The surface this nanobody covers on a SnoaL-like domain-containing protein from Flavobacterium is made of a helix, neighbouring strands and a short loop. It mixes hydrophobic side chains with charged ones and exposed backbone groups. All structures and effects described here come from a model's prediction of the interface, not from measurement.

Target: MDDEDLRTKRVVETFLEQLGNKDPEKIASCFAENIDWYIFESPKFPWTGRRTKRSDVAVVFKTLFSYFVENKDKFLLDSFIIDGNEAAIFAQLGRRFKNSDKDFLMYIAIHFKVENGKISKFYLYEQTPILEKAYE

Starting nanobody: QVQLQESGGGLVQAGGSLRLSCAASGSIFRNYLMGWYRQAPGKQRELVAHSQGYNFTEYADSVKGRFTISRDNAKNTVYLQMNSLKPEDTAVYYCNAARFDRYGNVYDYWGQGTQVTVSS

Backbone model:
């Protein structure tokens, strides 16, 4: 793993740590000012879809975390692939909705690009039907 | 062979603290959902806490705010810090390592258990 790979890995791991801590402002600080951002869209979930600015990121996660109980997270990393300034993770993610009190566990993949020590691209691929079914 | 080794149980007064440890093989530690369960006499085994890498955690409602699961990746070890212990926390505590396949089947390992007794 070369120096660029290691820098990319560290940036992504810092993001994952802040995501696990559920601190929206700390999560947002991992991102560049301008971002190429997409979470697979669902009309049920206002945090999904495209965003373009770091300032959107904290709002996204504040909104997202408001739907879920705080103490029911699951995360199992399956693969972590790094190539220069790009990375992909493949994992299982689980949470519990406050409204339905239902758990879900779904496969996710995330494609990252890292520029100047910050995440400039973030595409979250997730099993939206599983998430929507757990909601109601 | 022993895949999970628990330690740290014992007798403690109410309001006290204990720290449980579970050492795992490196491949289990990296690839499995590490957690703690407990079983009191006459009760079903229940989840206490889960931890994966990157600070993702899950806690039973009954222990939230009092217990903290943590990891030492260099030692392939998970810990359960138990504070403000109550007599109802008295149980055998089991370390668990679990993995799920794409069909939802569970593959797991269990420790032998460590007794925690909280006196009033």
């Amino acid at each position: 793993m070369d120096d660029e790979d290691l820098r990319t890995k560290r940036v992504v791991e810092t993001f994952l740590e802040q995501l696990g801590n559920k601190d929206p402002e700390k999560i947002a600080s991992c991102f560049a000012e301008n971002i190429d951002w997409y979470i697979f869209e669902s009309p049920k979930f206002p945090w999904t879809g495209r965003r373009t600015k770091r300032s959107d990121v904290a709002v996204v996660f504040k909104t997202l975390f408001s739907y879920f109980v705080e103490n029911k997270d699951k995360f199992l990393l399956d693969s972590f692939i790094i190539d220069g300034n790009e990375a992909a993770i493949f994992a299982q993610l689980g949470r519990r909705f406050k409204n339905s009190d239902k758990d879900f566990l779904m496969y996710i993949a995330i494609h990252f690009k890292v520029e100047n020590g910050k995440i400039s691209k973030f595409y979250l691929y997730e099993q939206t039907p599983i998430l929507e079914k757990a909601y109601e | 062979q022993v895949q999970l080794q628990e330690s740290g149980g014992g007798l403690v007064q109410a309001g006290g603290s204990l720290r449980l440890s579970c050492a795992a093989s490196g491949s289990i530690f990296r690839n499995y959902l590490m957690g703690w369960y407990r079983q009191a006499p006459g009760k079903q085994r229940e989840l206490v806490a889960h931890s994966q890498g990157y600070n993702f955690t899950e806690y039973a409602d009954s222990v939230k705010g009092r217990f903290t699961i943590s990891r030492d990746n260099a030692k392939n070890t998970v810990y359960l810090q138990m504070n403000s212990l109550k007599p109802e926390d008295t149980a055998v505590y089991y370390c668990n390592a679990a993995r799920f396949d794409r069909y939802g089947n569970v593959y797991d390992y269990w420790g032998q258990g460590t007794q925690v007794t909280v006196s009033s």

Numbering is sequential along each chain, not by an antibody scheme. Initially, binder Y54 and F56 in CDR2 lie against the target's helix and F75, binder E58 pairs with target K74, and CDR3 reaches target Q92, L105 and Y107. Each mutant carries substitutions in the binder and is compared with its parent, the best design so far.

G53S/D101K ranks far better and becomes the parent. Position 53 only grazes target F75 before and after, while position 101 gives up a faint contact with target Y107. Elsewhere, binder Q52 trades contact with target F75 for a hydrogen bond to the D73 backbone, and binder D61 gains a salt bridge to target R96. The benefit may be indirect, and neither substitution can claim it alone.

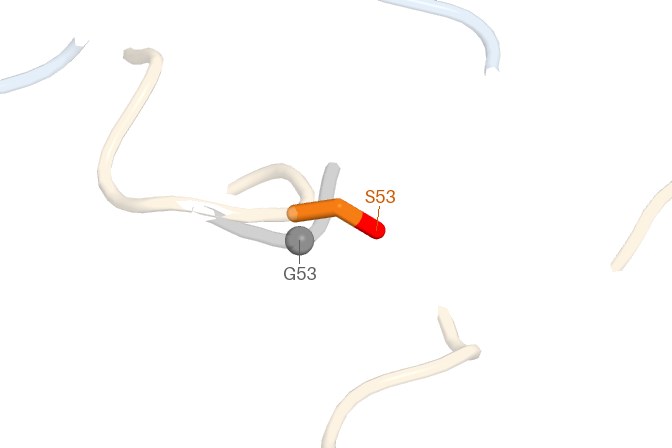
G53S, with no target residue near enough to draw; close-ups show old side chains in gray, new ones in orange and target residues in blue. Each close-up shows one of several predicted models, with close polar atoms joined by dashes; the text counts only contacts that most of the models share.

Y54F/T57V ranks worse. Phenylalanine keeps the ring contacts but lacks the hydroxyl that bonded to target E13, a plausible cost. Valine preserves the backbone bond to target D73, although the new bonds from binder Q52 and D61 disappear.

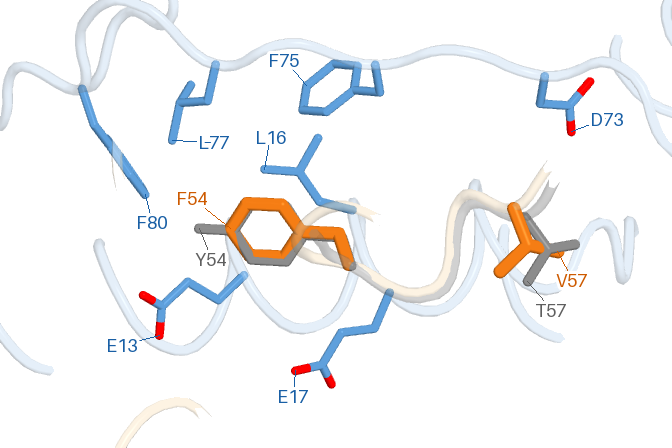
Y54F/T57V with target E13, L16, E17, D73 and F75.

With Y54R/F56L, predicted binding is greatly reduced. The parent's two rings cover target L16, L19, G20 and F75, and arginine and leucine probably fit this largely nonpolar patch less well. The model cannot place the mutant reliably, so its contacts are unknown.

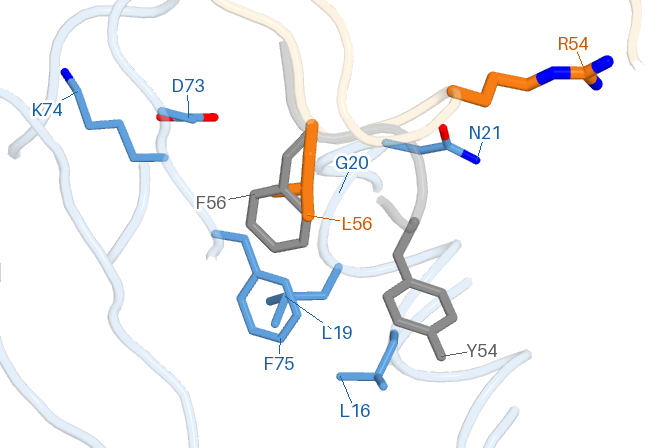
Y54R/F56L laid onto the parent's pose, beside target L16, L19, G20 and F75.

F56W/F100G improves the modelled interface, and both substitutions are kept. Tryptophan still covers target L19, G20 and F75, extends to D73, K74 and R95, and has a ring NH to donate to the L16 backbone. Glycine gives up most of the contact with target L76. Binder S53 now bonds to the backbone of target F75 and L77, while binder N55 lets go of target G20 and N21. The larger ring is an appealing explanation, but removing bulk at position 100 may also help.

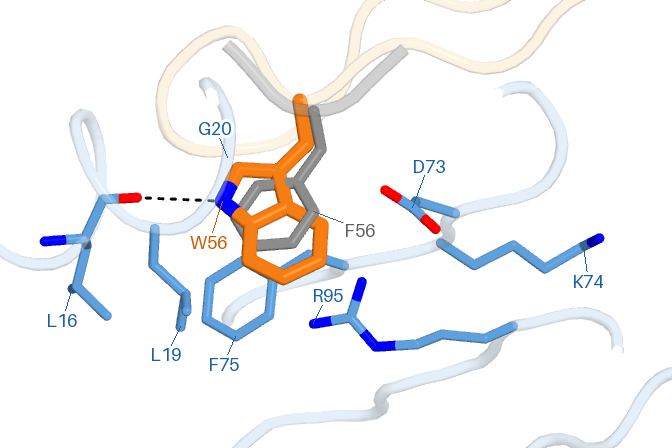
F56W among target L16, L19, G20, F75 and R95.

The predicted effect of T57F/K101R is strongly negative. In this parent, binder K101 forms a salt bridge with target D78, which arginine fails to keep despite its like charge. Phenylalanine, like threonine, merely brushes target D73, and binder S53 loses both hydrogen bonds.

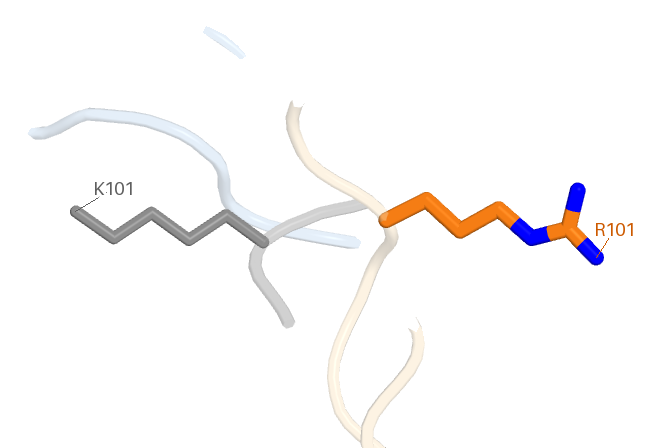
K101R, with the parent laid onto the new pose and no target residue near enough to draw.

W56F/K101D is much less likely to bind, by the model. The smaller ring cannot bond to target L16 and no longer reaches R95. Aspartate loses the pairing with target D78, which may repel it. The binder shifts, breaking hydrogen bonds from its S53 and Y59.

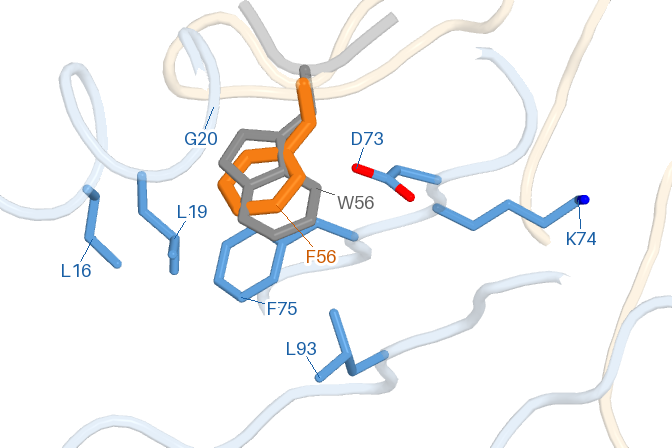
W56F with target L16, L19, G20, F75 and L93.

W56Y/K101D ranks far worse and yields no dependable binding arrangement. Tyrosine may be a poor stand-in for tryptophan against the target helix, but the lysine that paired with target D78 is also gone, so the causes cannot be separated.

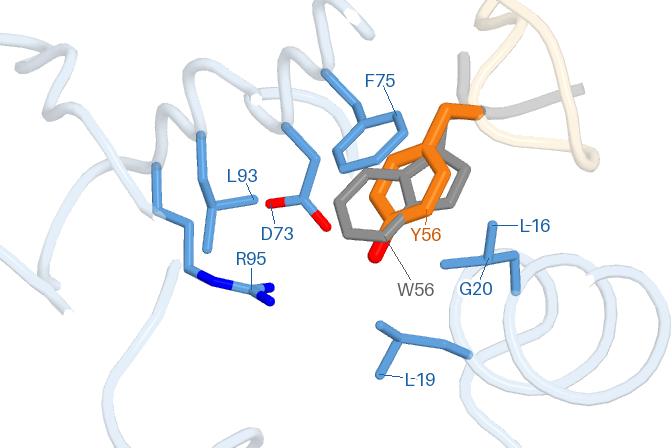
W56Y near target L16, L19, G20, F75 and R95.

For R30W/Y54I, the modelled interface deteriorates sharply, leaving the binder's position uncertain. Binder R30 had no lasting contact, whereas Y54 bonded to target E13 and rested on L16, E17, F75 and L77. Losing that ring and hydroxyl seems the likelier cause.

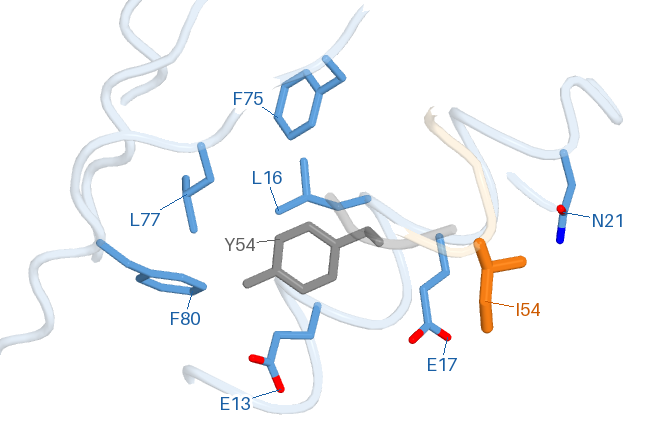
Y54I laid onto the parent's pose, beside target E13, L16, E17, F75 and L77.

N31D/Y59I greatly reduces predicted binding. Position 31 holds no stable contact in either form. Isoleucine retains the backbone pairing with target N71 but loses the other bonds to N71 and K72, and binder S53 detaches from the target strand. Side chains may matter here by positioning the backbone.

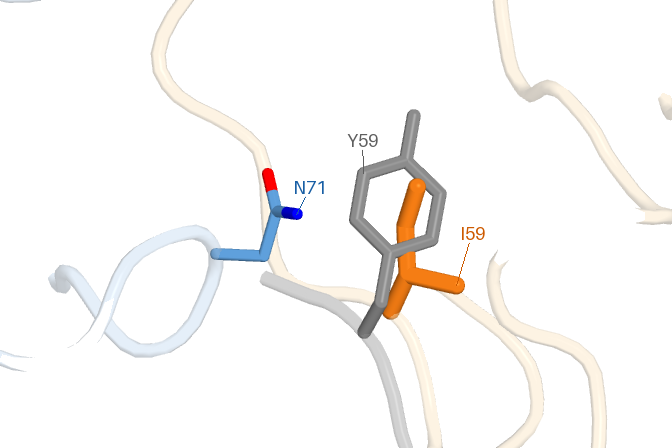
Y59I next to target N71.

N31D/Y54K ranks far worse, with no trustworthy placement. Lysine might seem a match for acidic target E13 and E17, but it lacks tyrosine's flat face for the hydrophobic residues beside them. N31D, shared with the previous mutant, could also contribute.

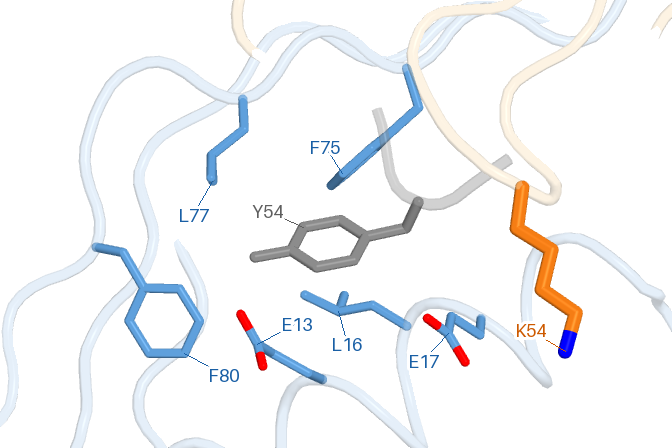
Y54K laid onto the parent's pose, beside target E13, L16, E17 and F75.

Y54I/E58Y has a strongly negative predicted effect. It removes both the tyrosine bonded to target E13 and the charge paired with target K74. Either loss could matter, and the modelled complex is too uncertain to reveal new contacts.

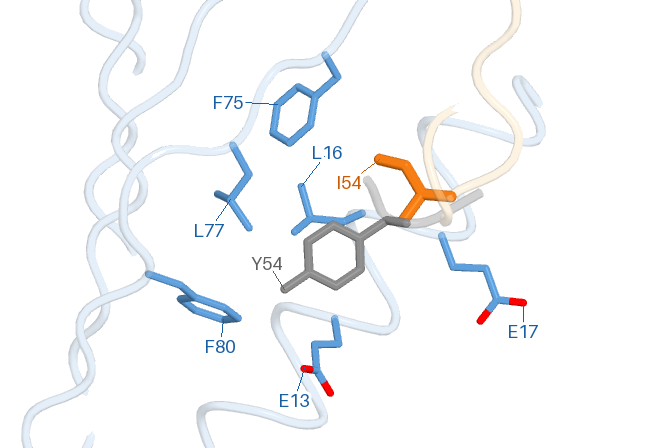
Y54I with target E13, L16, E17, F75 and L77.

By the model, S53Q/K101D is far less likely to bind. Glutamine touches target L77 but loses serine's hydrogen bonds, perhaps being too long to sit close to the strand. Aspartate leaves target D78, and in the shifted complex binder E58 also parts from target K74.

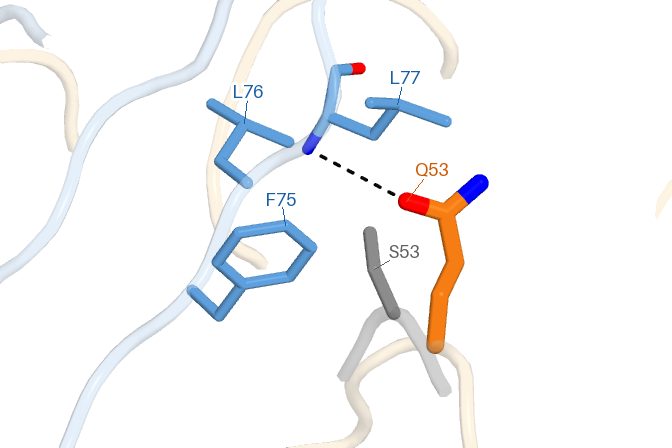
S53Q beside target F75, L76 and L77.

Q52E/T57Y ranks far worse. Glutamate cannot donate glutamine's hydrogen bond to the target D73 backbone, and instead lies against K74 and F75, with a modelled bond to the F75 backbone. Tyrosine only skims target N71 and D73. These contacts do not explain so large a drop.

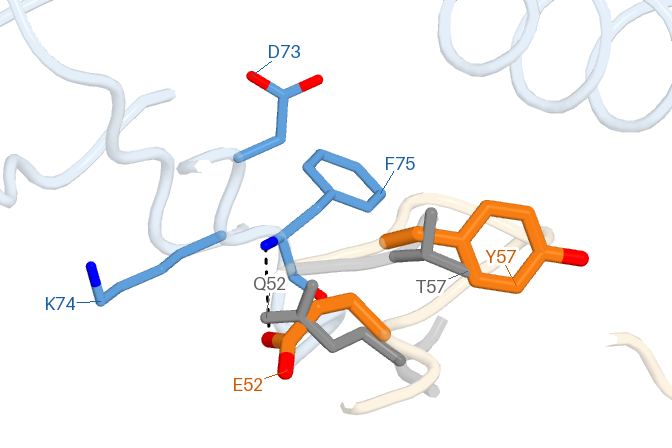
Q52E/T57Y with target D73, K74 and F75.

Under S53G/Y103P, the modelled interface deteriorates greatly. Glycine loses serine's hold on target F75 and L77, and proline meets target Y107 where tyrosine covered K74 and L105. Binder Q52, Y54 and W56 also shed contacts, suggesting a wider loosening.

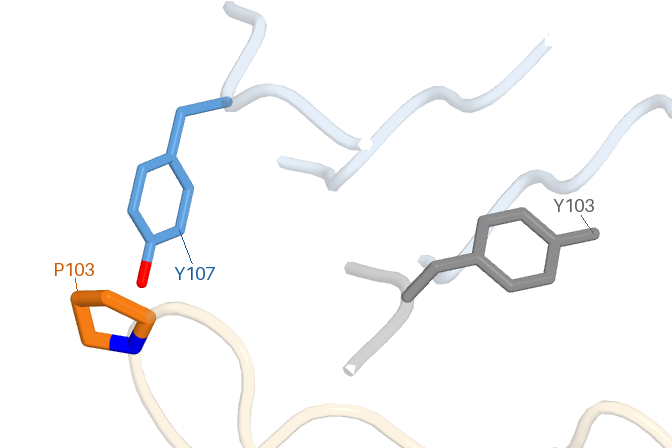
Y103P near target Y107, with the parent laid onto the new pose.

F29S/V106L improves predicted binding and is carried forward. Position 29 has no persistent contact before or after, and leucine only just reaches target L76. Binder Y103, however, now leans on target F75 and bonds to its backbone, so the substitutions may act by adjusting CDR3.

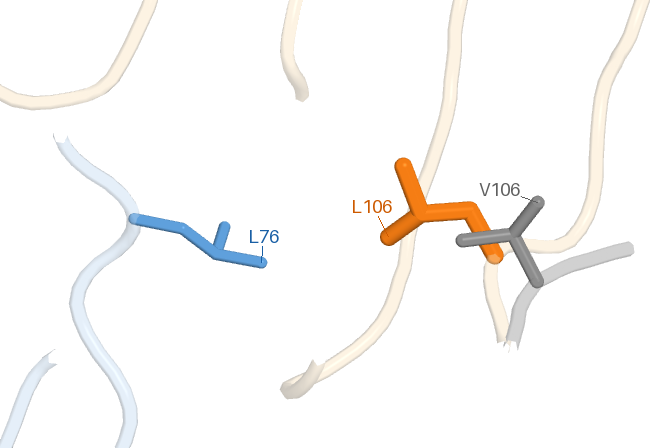
V106L beside target L76.

This mutant is the best overall and ranks far better than the start, with a confidently modelled interface. It carries F29S/G53S/F56W/F100G/D101K/V106L.

Final nanobody: QVQLQESGGGLVQAGGSLRLSCAASGSISRNYLMGWYRQAPGKQRELVAHSQSYNWTEYADSVKGRFTISRDNAKNTVYLQMNSLKPEDTAVYYCNAARGKRYGNLYDYWGQGTQVTVSS

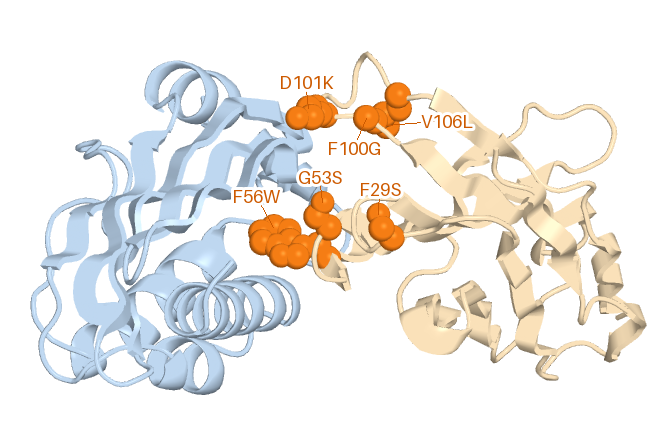
The final complex, with the target pale blue, the binder pale orange and side chains that differ from the start as orange spheres.

The predictions favor a binder whose CDR2 spans the target's helix and the strand around F75. On the helix side, that means tyrosine at binder position 54, bonding to target E13, and tryptophan at 56, covering target L19, G20 and F75. Along the strand and loop, they favor binder Q52, a small serine at 53 and Y59, all bonding to target backbone. Binder E58, D61 and K101 supply charges complementary to target K74, R96 and D78, respectively, and binder Y103 adds another ring at target F75.

The model disfavors mutants with nonaromatic residues at binder position 54, smaller rings at 56, bulky aromatics at 57, or aspartate or arginine at 101, as well as those that break the backbone bonding at 53. Because the substitutions came in pairs, each single-position preference remains an inference.